# An antibody Fv against a PqqD family protein

The target, a PqqD family protein from an Acidobacteriota bacterium, had this sequence: MIAITPATVLRRRSDVRYRRIEGEAVVLRQSAAEVLVLNEVGASVLDLADGERSVGEWIDALAEEYEGNSITLARDVLAFAAELAEAGLLEPVAGRSEP

The starting antibody Fv had these variable domains: VH: EVQLVESGGGLIQPGGSLRLSCAASGLMSIQVNKSWVRQAPGKGLEWVSVIEVGGDTYYADSVKGRFTISRDNSKNTLYLQMNSLRAEDTAVYYCARSLFRAISWGQGTLVTVSS VL: DIQMTQSPSSLSASVGDRVTITCQASQDISDNLNWYQQKPGKAPKLLIYDATSLKTGVPSRFSGSGSGTDFTFTISSLQPEDIATYYCQQLYSSPHTFGQGTRLEIK

Computed backbone of the complex, before any changes:
Amino acid sequence: MIAITPATVLRRRSDVRYRRIEGEAVVLRQSAAEVLVLNEVGASVLDLADGERSVGEWIDALAEEYEGNSITLARDVLAFAAELAEAGLLEPVAGRSEP
Amino acid sequence: EVQLVESGGGLIQPGGSLRLSCAASGLMSIQVNKSWVRQAPGKGLEWVSVIEVGGDTYYADSVKGRFTISRDNSKNTLYLQMNSLRAEDTAVYYCARSLFRAISWGQGTLVTVSS
Amino acid sequence: DIQMTQSPSSLSASVGDRVTITCQASQDISDNLNWYQQKPGKAPKLLIYDATSLKTGVPSRFSGSGSGTDFTFTISSLQPEDIATYYCQQLYSSPHTFGQGTRLEIK
């Protein structure tokens, strides 16, 4: 399990390709024979995972765009980031961690 | 981490039917290959069924024709419709997700088929 | 269907011992094999995928090797928390069958 906090900075791994189709993201990891499909909110997370923004900054950006309880949104984003990192779609940026 | 929560288990008589659900909560969802795996009391793990992202379904011979796997992507929920239940179907049923061959598991729901 | 034969069915070892569990597929499955740990009353937990790849967060004392039909799971130095039942699973073709399991006990 990877510990993800609002200060964590994550980027998409270089072997991950994705494309937005009608708001969703179809994701292919080059080493895998499978595809994943993220819904619109999940696709927005993938866009934000640029190696520059912290997860806390993702939460702020999404709060402006999507409805939801702010505590619930933060919890959901942190859990989702951890899941994507576990799946090998995202990786932490070495030596970088900011609120 | 996203939690997978199974529900719908219980005690049922042989020949009966149950529908299991497996839900993941939250605003973000991932459509992945999803499967059911079961474990009879004191026994090993048995693969039951899979639904692939593209919609193709596959079943173990022991359940083929009696069980139907399905999903509702808008609710981020996986289902297993179990018909014509038999005593040998008694097991804890786990849902599992295949994240590029890495499998994550729910906590399981118990189905007991007994007269 | 691909049969997965796991050996031994049970074993007992001391803390610090090297433990080896094997899994044999009835046909070539390349590297499409996972290893799981299951503690009593809990769901299985993935340790190793694609025969040799350690899942993030899994201690480095766990390892896997092999390809084709013969696969090995190793605990380099057994710890008390490693008491569990271990399973292999092939993911080459449906049905994605499991081995029978290996119950590991301490001493």
């Amino acid at each position: 399990m990877i510990a993800i906090t609002p200060a964590t900075v994550l980027r998409r791994r270089s072997d991950v390709r994705y494309r937005r189709i009608e708001g969703e993201a179809v994701v292919l990891r080059q080493s895998a024979a499978e595809v994943l499909v993220l819904n619109e909110v999940g696709a927005s997370v993938l866009d934000l995972a640029d190696g520059e923004r912290s997860v806390g900054e993702w939460i702020d950006a999404l709060a402006e765009e999507y409805e939801g309880n702010s505590i619930t949104l933060a919890r959901d984003v942190l859990a989702f980031a951890a899941e994507l990192a576990e799946a090998g779609l995202l990786e932490p940026v070495a030596g970088r961690s900011e609120p | 981490e996203v939690q997978l929560v199974e529900s719908g288990g219980g005690l049922i008589q042989p020949g009966g039917s149950l529908r299991l659900s497996c839900a993941a909560s939250g605003l973000m969802s991932i459509q992945v290959n999803k499967s059911w795996v079961r474990q009879a009391p004191g026994k090993g793990l048995e693969w039951v069924s899979v639904i692939e992202v593209g919609g193709d379904t596959y079943y173990a011979d022991s359940v083929k024709g009696r069980f139907t796997i399905s999903r509702d992507n808008s609710k981020n929920t996986l289902y297993l419709q179990m018909n014509s239940l038999r005593a040998e179907d008694t097991a804890v049923y786990y849902c599992a997700r295949s994240l590029f061959r890495a499998i994550s598991w729910g906590q399981g729901t118990l189905v007991t088929v007994s007269s | 269907d691909i049969q997965m034969t796991q050996s031994p069915s049970s074993l007992s070892a001391s803390v610090g011992d090297r433990v080896t569990i094997t899994c044999q597929a009835s046909q070539d499955i390349s590297d499409n094999l996972n290893w799981y740990q299951q503690k009593p009353g809990k769901a299985p937990k993935l340790l190793i995928y694609d025969a040799t790849s350690l899942k993030t967060g899994v201690p480095s004392r766990f390892s896997g090797s092999g390809s084709g039909t013969d696969f090995t799971f190793t605990i380099s130095s057994l710890q008390p928390e490693d008491i569990a039942t271990y399973y292999c699973q092939q993911l080459y073709s449906s049905p994605h069958t499991f081995g029978q399991g290996t119950r590991l006990e301490i001493k």

## The site

The site combined a strand running through Glu34 to Leu38, the adjoining Asn39, a hydrophobic helical face around Val41 and Phe80, and a rim bearing Glu83 and Glu86. Antibody residues are marked HC (heavy chain) or LC (light chain), and unmarked residues belong to the target. Numbering is sequential along each chain.

All structures and effects on binding were computational judgments, and none was measured. Each mutant was made from, and compared with, the best design so far, called the incumbent.

## CDR-H1 and the helical face

Under HC p.Leu27Ile, p.Val53Pro and p.Arg101Ser, predicted affinity moved sharply downward. HC Leu27 had hydrogen-bonded through its backbone to Asn39 and Asp76, HC Val53 had rested on Val35, and HC Arg101 had lacked a steady partner. The mutant could not be placed reliably, leaving the cause unresolved.

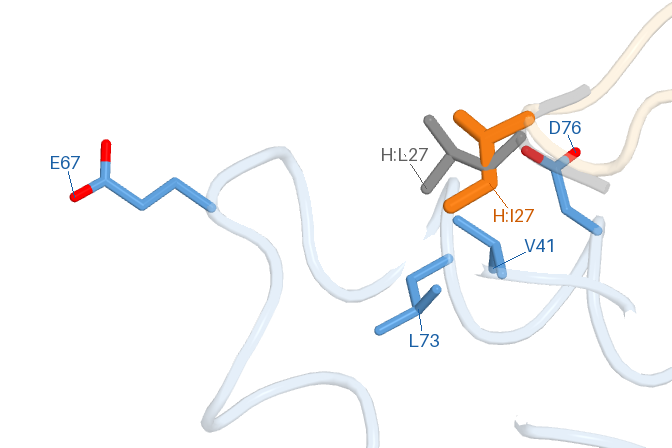
HC p.Leu27Ile near Val41, Leu73 and Asp76, with the old side chain gray, the new one orange and target residues blue. Only one of the repeated predictions is pictured each time, with dashes for its possible hydrogen bonds; some don't hold up in repeat predictions, and the text doesn't count them.

For the mutant with HC p.Gly26Glu and p.Leu27Gln, binding was expected to be weaker than the incumbent's. HC Glu26 brought a negative charge close to Glu83, while HC Gln27 lost the backbone hydrogen bonds and only grazed Asp76. Neighboring contacts with Gly42 and Leu36 also disappeared, suggesting that charge repulsion or the altered side chains had unsettled the loop.

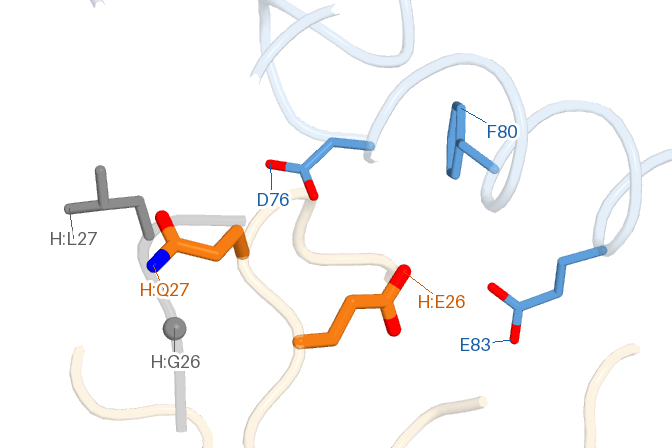
HC p.Gly26Glu and p.Leu27Gln near Asp76, Phe80 and Glu83, with the old binder laid onto the new pose.

Against the target, HC p.Leu27Thr with p.Phe100Tyr performed worse than the incumbent in the prediction. HC Thr27 kept both backbone bonds, and HC Tyr100 met the same residues as the phenylalanine: Arg29, Ala32, Glu34, Leu36 and Leu89. HC Asn33 even gained a hydrogen bond to Glu34, so the contacts did not explain the decline.

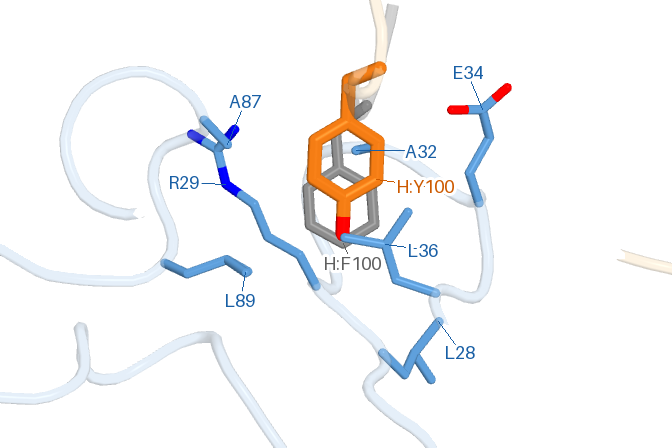
HC p.Phe100Tyr among Arg29, Glu34, Leu36 and Leu89.

The computed verdict on HC p.Met28Ala with p.Ile30Tyr was a loss. HC Met28 had reached Val41, Gly42, Asp76, Val77 and Phe80, whereas alanine touched only Phe80. HC Tyr30 preserved the isoleucine's packing on Leu36, Leu38 and Phe80 and added a hydrogen bond to Glu83. Emptying the hydrophobic pocket probably cost more than that bond returned.

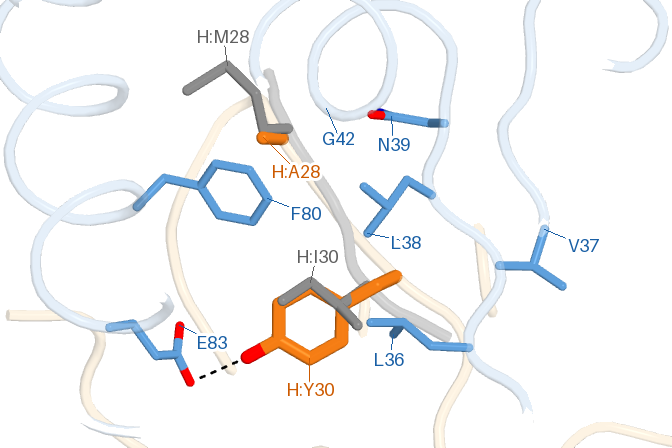
HC p.Met28Ala and p.Ile30Tyr beside Leu36, Leu38, Phe80 and Glu83.

## CDR-H3 and the target strand

With HC p.Asn33Arg, p.Leu99Arg and p.Phe100Leu, predicted affinity decreased steeply. HC Asn33 had brushed Glu34, HC Leu99 had lain against Ala87, and HC Phe100 had occupied the patch between Arg29 and Leu36. No dependable pose emerged. Introducing two bulky cations while removing an aromatic ring may have overtaxed this partly nonpolar surface.

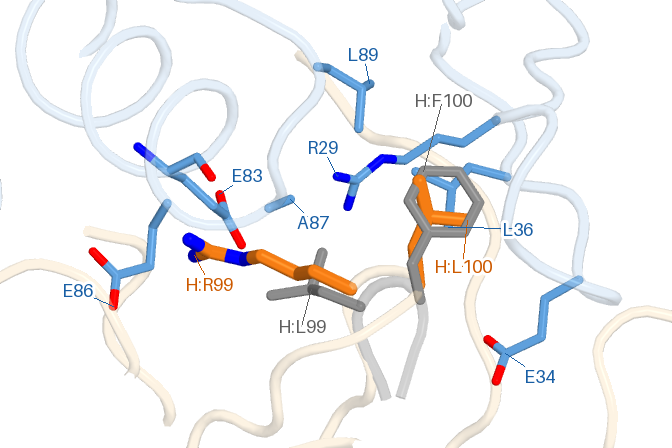
HC p.Leu99Arg and p.Phe100Leu near Arg29, Leu36 and Ala87, with the mutant laid onto the earlier pose.

The binder was next changed by HC p.Gln31Ile and p.Phe100Trp, with no net effect on modelled binding. Like the glutamine, HC Ile31 packed on Val37 and paired with its backbone, a bond that needs no particular side chain. HC Trp100 gave up Ala32 but extended to Val16, Val27 and Leu28. The patch apparently had room for a larger ring.

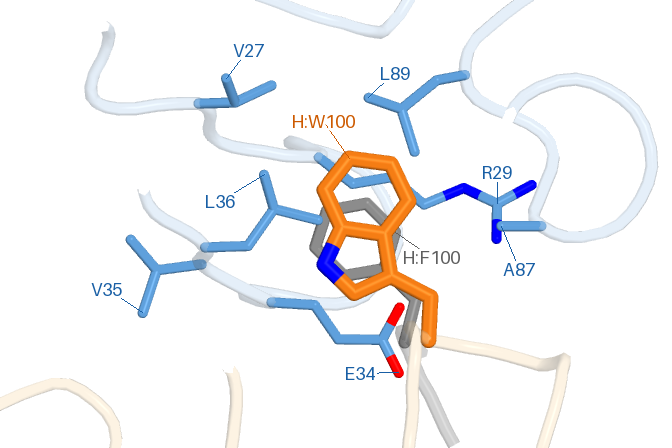
HC p.Phe100Trp among Val27, Arg29, Leu36 and Leu89.

Under HC p.Ile30Leu and p.Gln31Trp together with LC p.Thr56Ile, computed affinity fell a long way. HC Ile30 and Gln31 had held the strand from Leu36 to Leu38, while LC Thr56 had bonded to the backbone of Met1 and touched Ile2. Reshaping adjacent strand contacts might have spoiled their fit, but without a credible complex no mutation could be singled out.

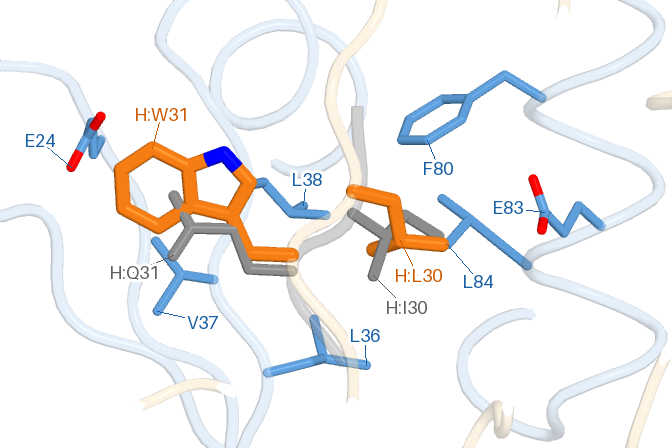
HC p.Ile30Leu and p.Gln31Trp beside Leu36, Val37, Leu38 and Phe80.

For HC p.Val53Ile with p.Arg97Glu, the expectation was much weaker binding than the incumbent's, and the pose was uncertain. The first mutation slightly enlarged the side chain that had met Val35. The second reversed the charge that had formed a salt bridge with Glu83, making repulsion the more plausible explanation.

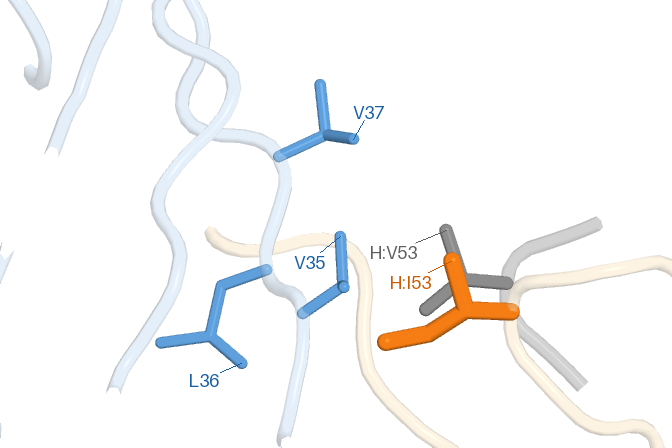
HC p.Val53Ile beside Val35, Leu36 and Val37.

The mutant carrying HC p.Arg97Phe and p.Phe100Trp was predicted to perform far worse than the incumbent. It too lacked a convincing pose. Since HC Trp100 had been tolerated in another pairing, suspicion fell on HC Phe97, whose uncharged ring could not replace the salt bridge to Glu83.

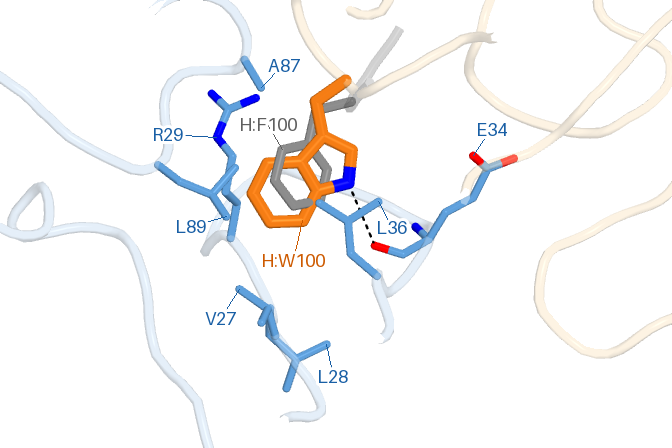
HC p.Phe100Trp near Val27, Arg29, Leu36 and Leu89.

## The acidic rim and the CDR-H1 contacts

For HC p.Ser29Lys, p.Ser98Lys and p.Ala102Leu, the computed verdict was a gain. HC Lys29 retained the backbone bonds to Asn39 and added packing there. HC Lys98 replaced a hydrogen bond to Glu34 with a salt bridge, and HC Leu102 reached Glu86 and Ala87, where alanine had made no lasting contact. Glu86 exchanged its salt bridge with LC Lys55 for hydrogen bonds with LC Thr56. Both charge pairing and added packing may have helped, and all three mutations entered the incumbent.

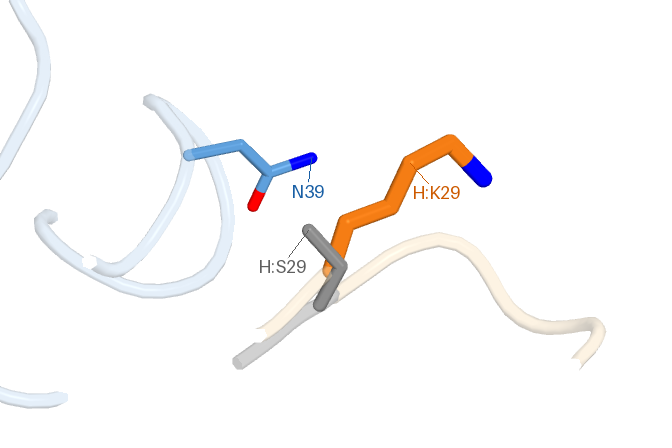
HC p.Ser29Lys beside Asn39.

With HC p.Met28Phe and p.Leu99Val, affinity was predicted to increase. HC Phe28 kept every partner of the methionine and added Val45, consistent with a rigid ring filling the helical pocket more completely. The shorter HC Val99 stayed on Ala87 but left Glu83, and HC Leu27 shifted from Leu73 toward Val41 and Asp76. Both mutations were carried forward, their separate contributions unknown.

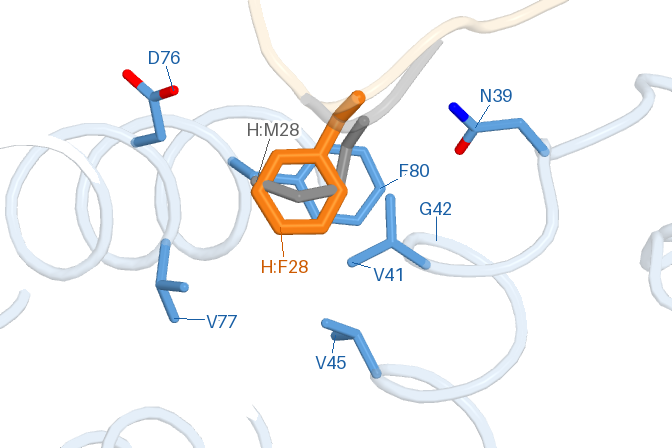
HC p.Met28Phe among Val41, Val45, Val77 and Phe80.

The mutations HC p.Leu27Ile, p.Gln31Phe and p.Phe100Lys brought a severe impairment of modelled binding. The original residues had contacted Val41, Val37 and the patch around Leu36 and Leu89, respectively. No trustworthy pose remained, although a lysine would plausibly have been ill suited to that patch, with its leucines and positively charged Arg29.

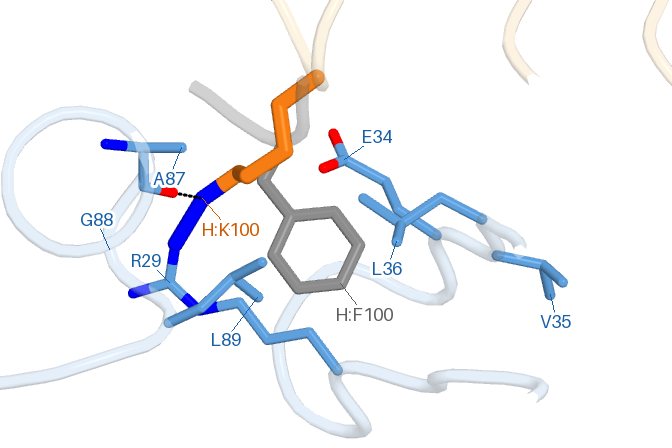
HC p.Phe100Lys near Arg29, Glu34, Leu36 and Leu89.

Under HC p.Lys29Ile alone, predicted affinity scarcely moved. Isoleucine reproduced the lysine's backbone bonds and packing at Asn39, and HC Arg101 picked up a hydrogen bond to the Glu86 backbone. Positive charge thus seemed unnecessary at HC position 29, though the incumbent kept its lysine.

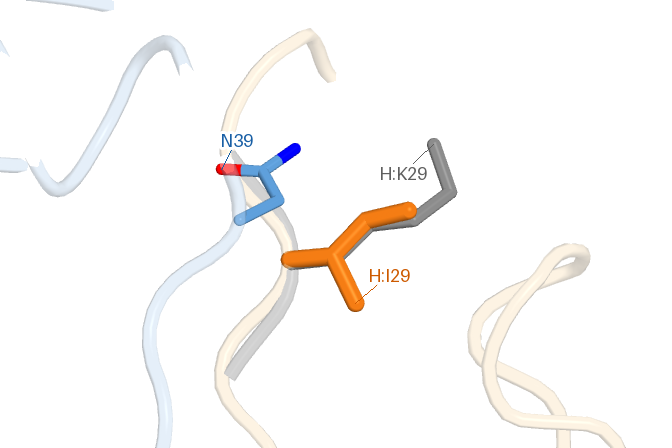
HC p.Lys29Ile beside Asn39.

For the HC p.Val32Ala mutant, binding was expected to be stronger than the incumbent's. The valine had packed against Leu36. Alanine hardly reached it, and HC Val99 made contact with Leu36 instead. Trimming this side chain may have let CDR-H3 settle closer to the strand, and the mutation was retained.

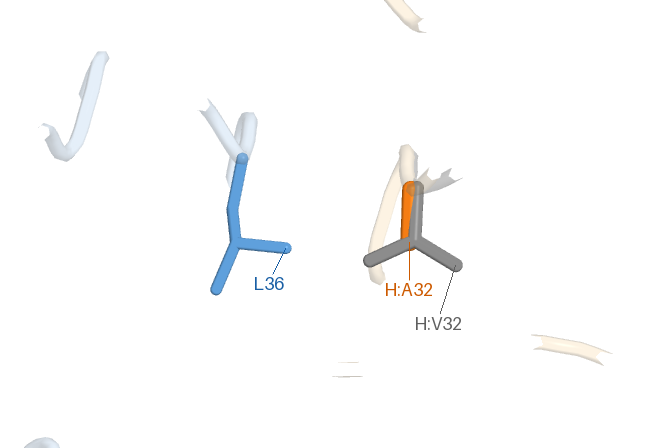
HC p.Val32Ala beside Leu36.

## The surface around Arg29 and Ala87

Against the target, HC p.Leu27Asn, p.Arg97Tyr and p.Phe100Arg together fared far worse than the incumbent in the model. They put a polar group in place of the leucine on Val41, removed the cation paired with Glu83, and substituted a positive charge for the ring beside Arg29. Any of these could have contributed, and the mutant could not be positioned with confidence.

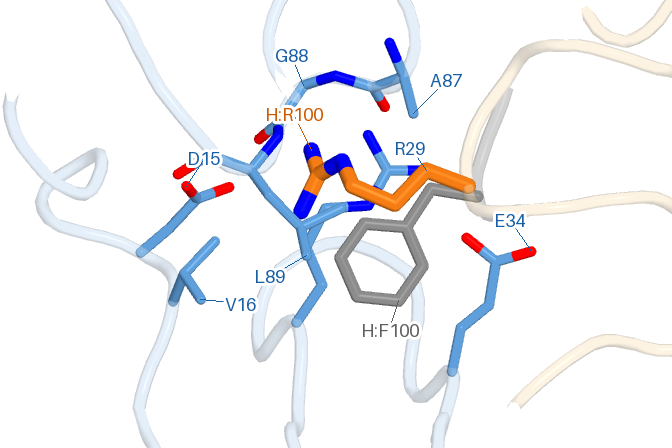
HC p.Phe100Arg near Arg29, Glu34 and Leu89, with the mutant laid onto the earlier pose.

The computed verdict on HC p.Arg101Ser with LC p.Leu54Phe was neutral. HC Arg101 had bonded to the Glu86 backbone and packed on Ala87, but had also lain near the like charges of Arg13 and Arg29. Serine shed both the contacts and the repulsion, which perhaps canceled out. LC position 54 only skimmed Glu86 with either side chain, and neither mutation was kept.

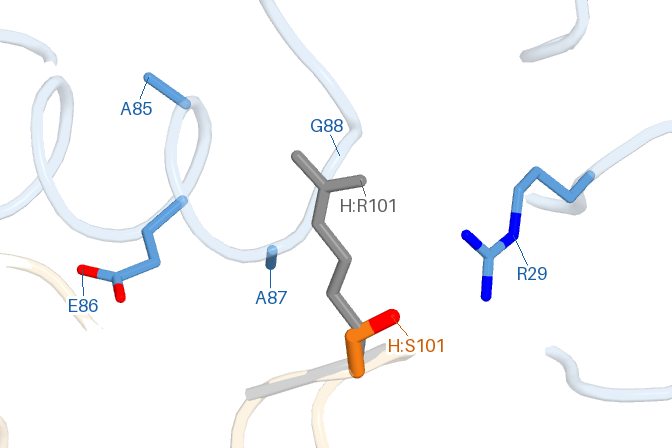
HC p.Arg101Ser near Arg29, Glu86 and Ala87.

With HC p.Phe28Trp, p.Arg101Asn and p.Leu102Tyr, expected affinity decreased greatly. HC Trp28 lost Gly42, Val45 and Val77, as though too large to seat in the pocket. HC Tyr102 kept Ala87 but lost Glu83 and Glu86, and HC Lys98 came close to the similarly charged Arg29. New hydrogen bonds from HC Asn101 to Arg29 and Ala87 evidently did not compensate.

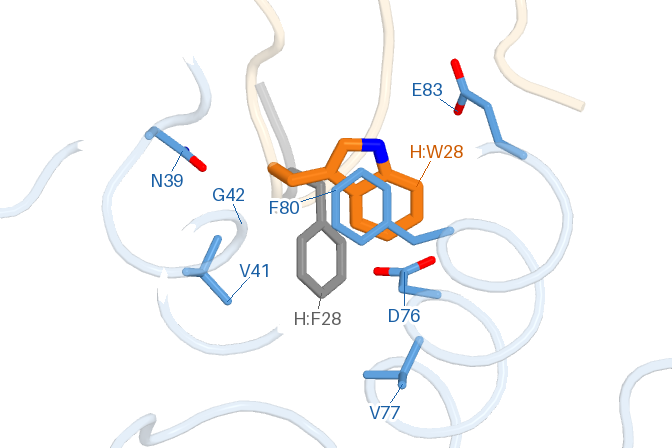
HC p.Phe28Trp near Val41, Asp76, Val77 and Phe80.

The binder was changed by HC p.Ala32Val, p.Phe100Leu and p.Arg101Asn, and predicted binding was impaired. The restored HC Val32 reclaimed Leu36 as HC Val99 lost it, reversing the earlier exchange. HC Leu100 no longer reached Glu34 or Leu36, and HC Asn101 merely brushed Arg29. The result fitted a preference for a small residue at HC position 32 and a ring at HC position 100.

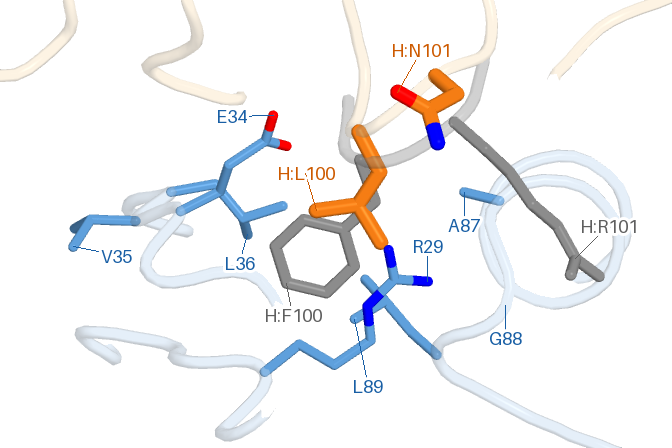
HC p.Phe100Leu and p.Arg101Asn near Arg29, Leu36, Ala87 and Leu89.

## The assembled interface

The best design carried HC p.Met28Phe, p.Ser29Lys, p.Val32Ala, p.Ser98Lys, p.Leu99Val and p.Ala102Leu. Its interface was modelled with confidence, and its predicted binding was far better than that of the starting Fv.

Its sequence was: VH: EVQLVESGGGLIQPGGSLRLSCAASGLFKIQANKSWVRQAPGKGLEWVSVIEVGGDTYYADSVKGRFTISRDNSKNTLYLQMNSLRAEDTAVYYCARKVFRLISWGQGTLVTVSS VL: DIQMTQSPSSLSASVGDRVTITCQASQDISDNLNWYQQKPGKAPKLLIYDATSLKTGVPSRFSGSGSGTDFTFTISSLQPEDIATYYCQQLYSSPHTFGQGTRLEIK

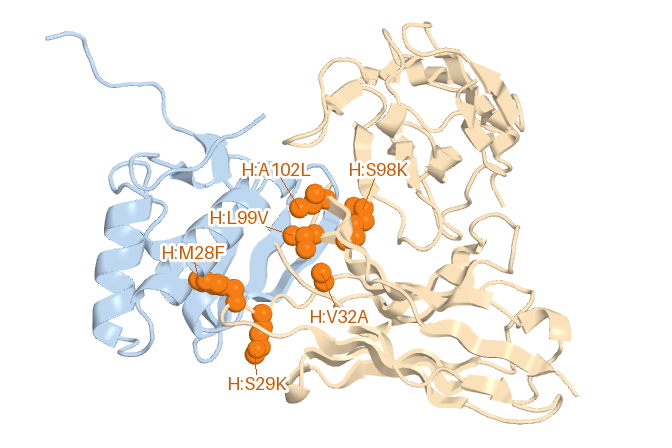
The whole final complex, with the target pale blue, the binder pale orange and side chains that differ from the start as orange spheres.

The predictions favored two hydrophobic anchors: HC Phe28 in the helical pocket lined by Val41, Val45, Val77 and Phe80, and HC Phe100 between Arg29, Leu36 and Leu89, where tryptophan also seemed acceptable. HC Leu27 and Ile30 supplied further nonpolar packing. HC positions 29 and 31 held Asn39 and Val37 through backbone bonds and tolerated some side-chain variation. The best design met Glu83 and Glu34 with the cations HC Arg97 and Lys98, and covered Ala87 with the aliphatic HC Val99 and Leu102. Alanine at HC position 32 was the only improvement shown by a single mutation.

The features to avoid were inferred from combined mutations and were therefore less certain. The predictions disfavored replacing HC Leu27 or Arg97, placing an acid near Glu83, underfilling or overfilling the helical pocket, and exchanging the ring at HC position 100 for leucine or a positive charge.